The target is a ubiquinol-cytochrome c chaperone domain-containing protein from Alphaproteobacteria.

Target sequence: MAFLGLFRNPAEGGAAVALYDAVVAQSRRPEFFEKSGVPDTVDGRFDMIIVHAFLLLRRLKEEKGKVDNLPQVFFDTMFADMDRSLREMGAGDLGVARRVKAMATSFYGRVAAYERGLSGPAGELEEALGRNLYGTIQGDPAHIAAMAAYIRRETQELERQSGADLMSGRVVFGVLTDV

Starting minibinder sequence: MEPEELVRRVKEALKRLGMENERETFLRVLKGMFKYGVEDPDEIMEIYRRNGLEDYAEVVEDAAS

Modelled complex:
Amino acid sequence: MAFLGLFRNPAEGGAAVALYDAVVAQSRRPEFFEKSGVPDTVDGRFDMIIVHAFLLLRRLKEEKGKVDNLPQVFFDTMFADMDRSLREMGAGDLGVARRVKAMATSFYGRVAAYERGLSGPAGELEEALGRNLYGTIQGDPAHIAAMAAYIRRETQELERQSGADLMSGRVVFGVLTDV
Amino acid sequence: MEPEELVRRVKEALKRLGMENERETFLRVLKGMFKYGVEDPDEIMEIYRRNGLEDYAEVVEDAAS
């Protein structure tokens, strides 16, 4: 019934922000850049956020019918933050619609590739990472393999976390160096 | 082409190309793109190709032709 463009449930807004903050905090850990060779650039930092957002959103979809709008509110939170960053970097001349479309283009292309990589034959996730996370450099195969192992482990670890915790805004990510 | 018609044609193209096993993921991503204004088949094909998903791009090409 009531659709006003606001958060439909204030608790979902708080949970979405908490989940996004956790995604950002994990994505900013230095080991992704210093030890696994992700480019320490604006693009590389966004790409890490997209990886962790992909994992979280993938997990939240398993709670279909229980989380209502939480995935959408999380997505809106992420896009608002990325839009502000784009405007601060000089993309402020573009209209909001064009910026949102560019972010969706980047996000959904990666989602398709990473999902194929998780569901498909060995090597496909590594190829997707090489293209989408290490695409501006000659990525070291050992770094890419370690990142793929991290992503597969985090997928499993997210499965063990309760929907109730996630809906309250609590998510736990592991340490890259343990893979 | 309208998003709903493209979805219908994509379902048929997935069958023709032997990609029914990817139907759920394909449609979920496509609907996400539509929600944020990525609706042009040529643009969608470009997104898939730049992400190394040539077979996904071929599905869209088949559906749009």

All structures and binding effects here are computed, and none has been checked by experiment.

Is the L53Y variant predicted to be a poorer binder than its parent, the starting design? Yes, a far poorer one. The binder's L53 sits in a loop and rests against the target's A112, A113 and R116. With tyrosine there, no reliable bound arrangement emerges. The larger ring probably does not fit where leucine lies close to the target helix, and the parent keeps L53.

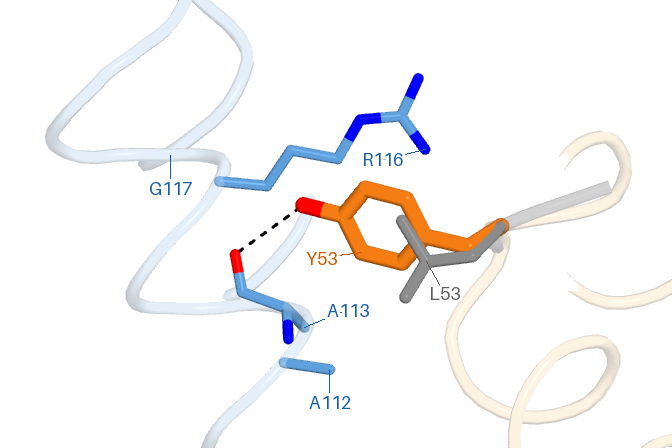
L53Y is shown with the old side chain in gray, the new one in orange, and the target's A112, A113, R116 and G117 in blue. These views use one predicted model apiece and draw its polar contacts as dashes; the text goes by what most predictions agree on, which may be fewer bonds.

How does E22P compare with the parent in predicted affinity? It falls far short. E22, in the binder's second helix, forms a salt bridge with the target's R116, whereas the variant cannot be placed on the target with any certainty. Proline removes the charge and restricts the backbone, and either could be responsible. E22 stays.

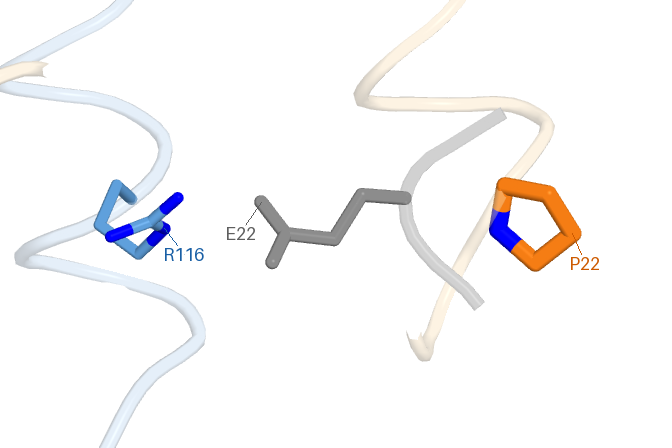
E22P is laid onto the parent's pose beside the target's R116.

If the D55T variant were made, would it be expected to lose grip on the target? Yes, its modeled grip loosens. D55, in the binder's fourth helix, also pairs with the target's R116, and the threonine variant has no dependable pose. A neutral side chain cannot replace that salt bridge, which may explain the loss. D55 is retained.

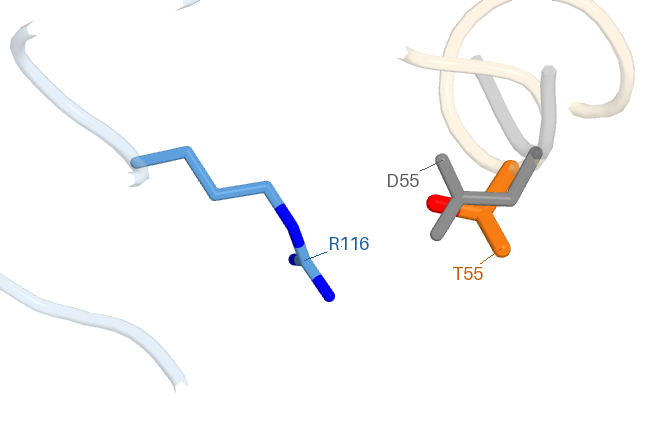
D55T is shown with the target's R116.

Is I47M predicted to bind more poorly than the parent? No, it is a better binder in the model. In the binder's third helix, I47 touches the target's T105, while methionine reaches both T105 and G109. Its long, flexible chain plausibly covers the space that glycine leaves open. The gain comes despite lost contacts between the binder's T25, V29 and Y36 and the target's E115, A112 and Y108, respectively. This variant becomes the parent.

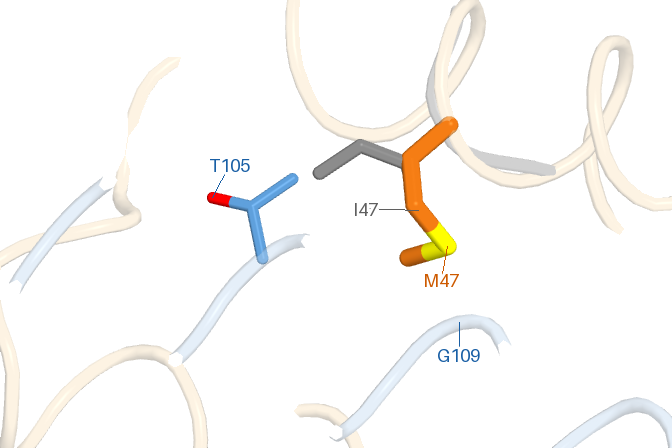
I47M is shown with the target's T105 and G109.

Where does M33K stand against the parent in computed affinity? It stands far below. M33, in the binder's second helix, lies against the target's Y108, and the lysine variant yields no convincing complex. Lysine has a similar length, but its charge is probably costly to bury at this nonpolar contact. The substitution is dropped.

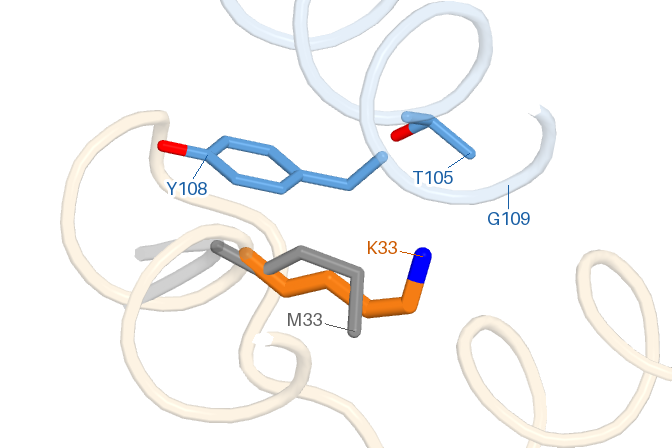
M33K is laid onto the parent's pose near the target's T105, Y108 and G109.

Would M33I be expected to loosen the binder's grip? Yes, the predicted loss is large. Isoleucine keeps the position hydrophobic, yet the binder's placement is again uncertain. The contact with the target's Y108 therefore seems to depend on methionine's reach or unbranched shape as well. M33 remains.

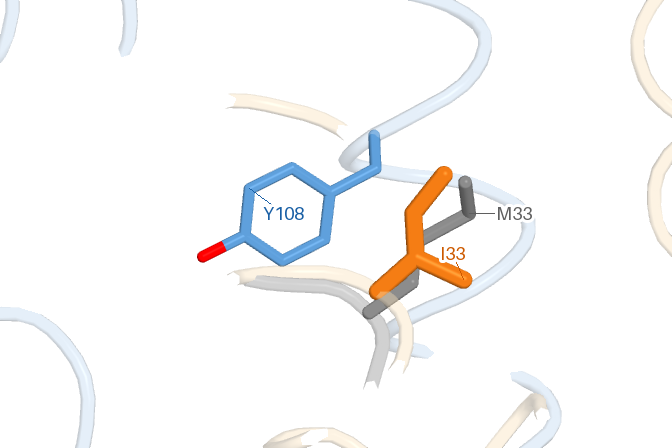
M33I is laid onto the parent's pose beside the target's Y108.

Is N51E a poorer binder than the parent in the model? No, it is predicted to be better. N51, in the binder's third helix, touches the target's G109 and makes a hydrogen bond to N132 and a backbone hydrogen bond with R131. Glutamate preserves these and adds packing against A113 and a salt bridge with R131, so its extra length and negative charge probably both help. The binder's V38 also gains contact with the target's T105. N51E joins I47M in the parent.

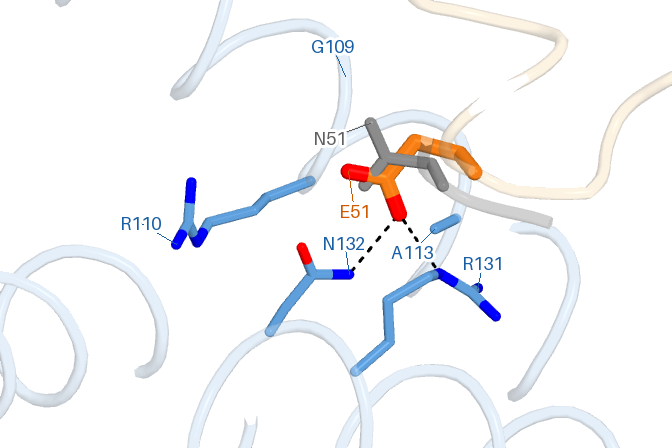
N51E is shown with the target's G109, R110, A113, R131 and N132.

How does the predicted affinity of V38I compare with the parent's? The two match closely. The binder's loop residue V38 meets the target's K101 and T105, and isoleucine extends this to A104. The binder's G37 also gains a backbone hydrogen bond with the target's K101, and its M47 reaches the target's Y108. These added contacts bring no clear advantage, so V38 stays.

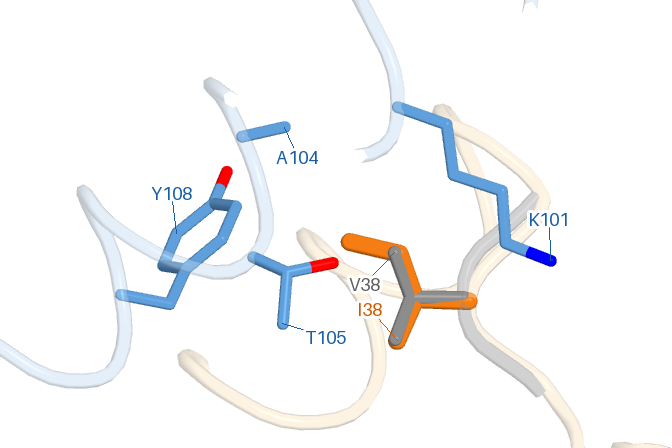
V38I is shown with the target's K101, A104, T105 and Y108.

If V29I were made, would it be expected to lose its hold on the target? Yes, its modeled hold is much weaker. V29, in the binder's second helix, leans on the target's Y108, while the isoleucine variant has no well-defined binding position. The contacts do not explain why so small a change costs so much. The parent is unchanged.

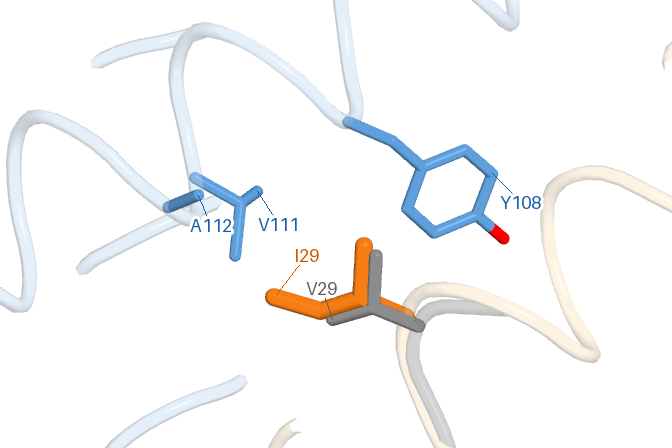
V29I is laid onto the parent's pose near the target's Y108, V111 and A112.

Is Y56E predicted to be a poorer binder than the parent? Yes, by a wide margin. Y56, in the binder's fourth helix, covers the target's A112 and R116, and no trustworthy complex is found with glutamate. Although an acid could in principle pair with arginine, it apparently cannot make up for the ring's packing surface. Y56 is kept.

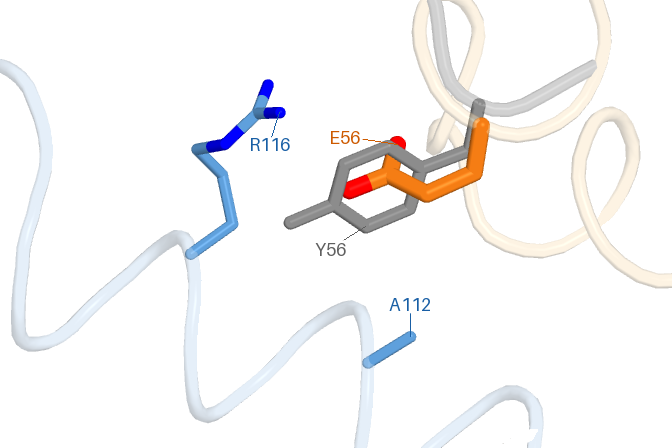
Y56E is laid onto the parent's pose beside the target's A112 and R116.

How does R28K measure up to the parent in computed affinity? It is about level. R28, in the binder's second helix, only grazes the target's K61. Lysine rests against K61 but also brings its positive charge near the target's K64, so any packing benefit may be offset by repulsion. The parent retains R28.

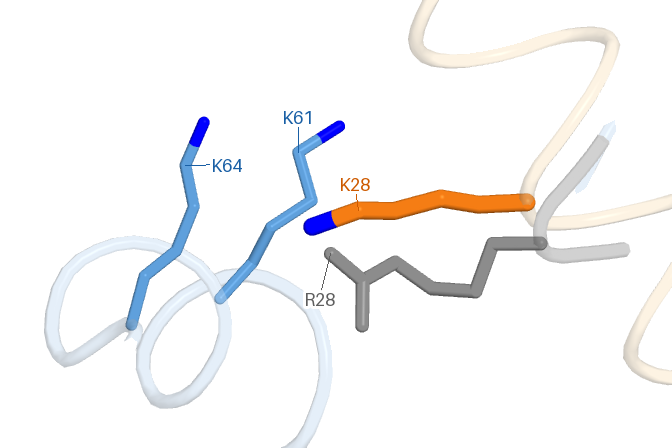
R28K is shown with the target's K61 and K64.

Would L53Y be expected to weaken the grip of a parent that now carries I47M and N51E? Yes, the predicted grip loosens greatly, as in the first trial. Here the binder's L53 contacts the target's A112 and R116, and tyrosine again leaves the complex unresolved. The same result in both backgrounds suggests limited room at this loop position. Leucine stays.

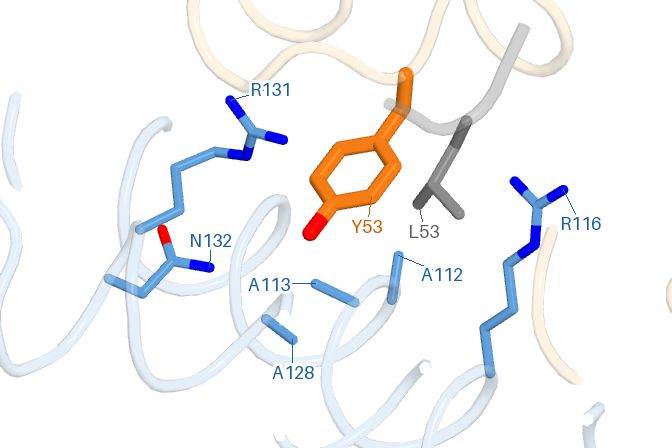
L53Y is shown with the target's A112, A113, R116, A128, R131 and N132.

Does Y36I make a poorer binder in the model? Yes, it is predicted to bind less well. Y36, in the binder's second helix, hydrogen bonds to the target's D76 and packs against F79 and A104. Isoleucine has no hydroxyl and instead meets F75, A104, T105 and Y108. Elsewhere, the binder's V29 and G37 gain contacts, but its E43 and E51 lose their salt bridges to the target's K101 and R131. The lost polar interactions may outweigh the new packing, and Y36 is retained.

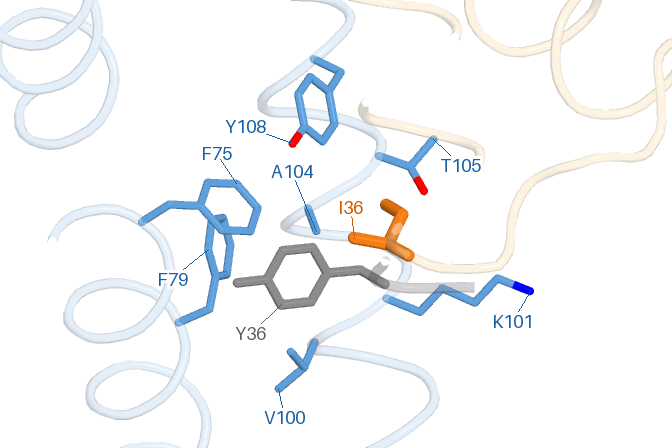
Y36I is shown with the target's F75, F79, V100, K101, A104, T105 and Y108.

How does K35R compare with the parent in expected affinity? It is roughly equivalent. K35, in the binder's second helix, forms a salt bridge with the target's D76. Arginine keeps the bridge and adds packing and a hydrogen bond with the target's Q72, without evident benefit. Either positive side chain seems to serve, and K35 stays.

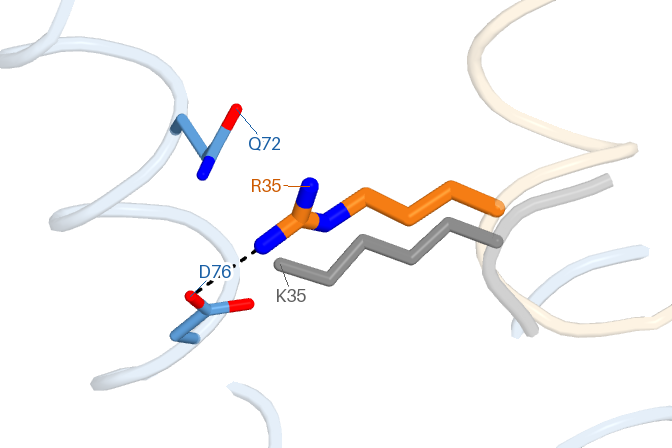
K35R is shown with the target's Q72 and D76.

If R50Q were made, would it be expected to lose grip? No, its predicted grip tightens. Position 50 lies in the binder's third helix, and both arginine and glutamine only brush the target's R131, so direct contacts do not explain the gain. Removing a positive charge near R131 may ease repulsion. R50Q is carried forward with I47M and N51E.

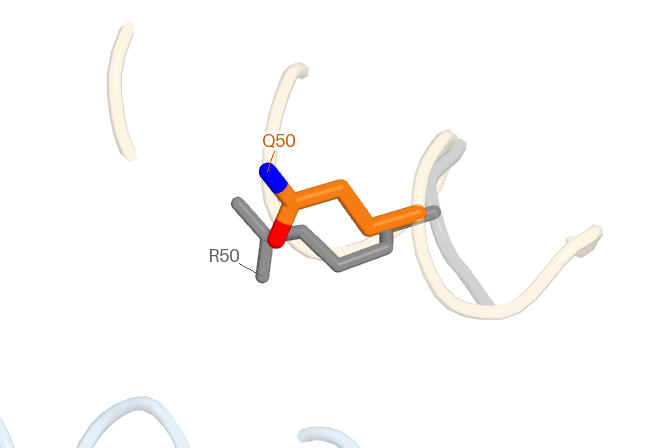
R50Q is shown with no target residue close enough to be drawn.

Is V29W predicted to be a poorer binder than the parent? No, a better one. In the binder's second helix, valine touches only the target's Y108, whereas tryptophan spreads across Y108, V111, A112 and E115. The binder's Y56 also gains a hydrogen bond to the target's R116. Since isoleucine fared badly here, albeit in an earlier parent, the benefit probably comes from the flat ring's shape and reach more than from added bulk alone. V29W enters the parent.

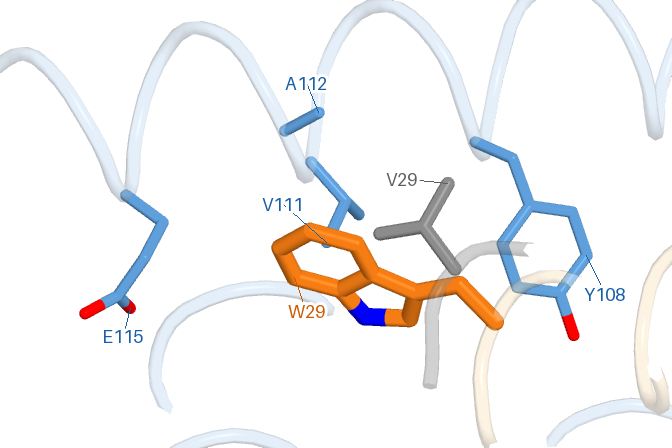
V29W is shown with the target's Y108, V111, A112 and E115.

Where does M33W stand against this parent in predicted affinity? It falls far short. The binder's M33 still rests on the target's Y108, and tryptophan gives no credible bound pose. The ring may be too large or rigid for the space. Together with the lysine and isoleucine trials, this points to a need for a slender, flexible, uncharged side chain, and M33 is kept.

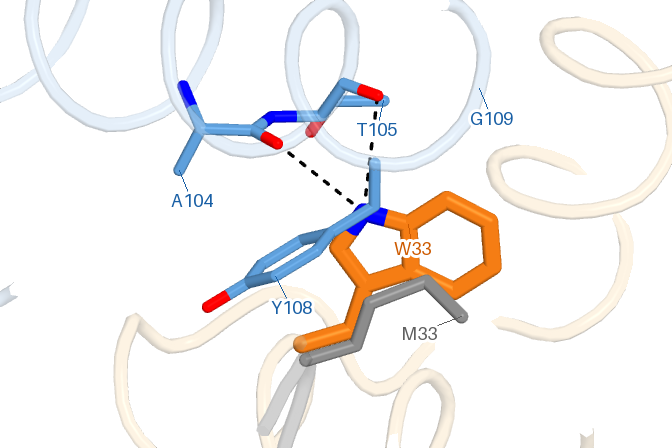
M33W is laid onto the parent's pose near the target's A104, T105, Y108 and G109.

The best design overall carries V29W, I47M, R50Q and N51E, and it is predicted to bind far better than the starting design.

Final sequence: MEPEELVRRVKEALKRLGMENERETFLRWLKGMFKYGVEDPDEIMEMYRQEGLEDYAEVVEDAAS

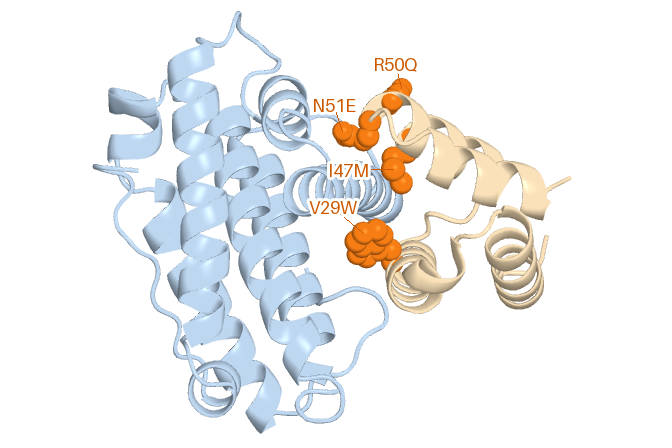
The whole final complex is shown with the target in pale blue, the binder in pale orange, and the side chains that differ from the start as orange spheres.

The predictions favor a binder that covers the target's helical surface from K101 to R116 with closely fitting, largely nonpolar side chains. On the binder, that means tryptophan at 29, flexible methionines at 33 and 47, leucine at 53 and tyrosine at 56, with either valine or isoleucine at 38. Tyrosine is also preferred at 36, where it combines packing with hydrogen bonds to the target's Q72 and D76.

Around this core, the predictions favor complementary charges. The binder's E51 pairs with the target's R131, and neutral glutamine is preferred to arginine next door at 50. The binder's D55 pairs with the target's R116, and its E24 and E43, neither of which is varied, pair with the target's K64 and K101. Lysine and arginine serve about equally at binder positions 28 and 35.

The binder substitutions to avoid are proline at 22, isoleucine at 29 or 36, tyrosine at 53, threonine at 55, glutamate at 56, and charged, branched or bulky replacements at 33. Extra contacts alone do not ensure better predicted binding, which appears to depend on matching shape and charge at each position.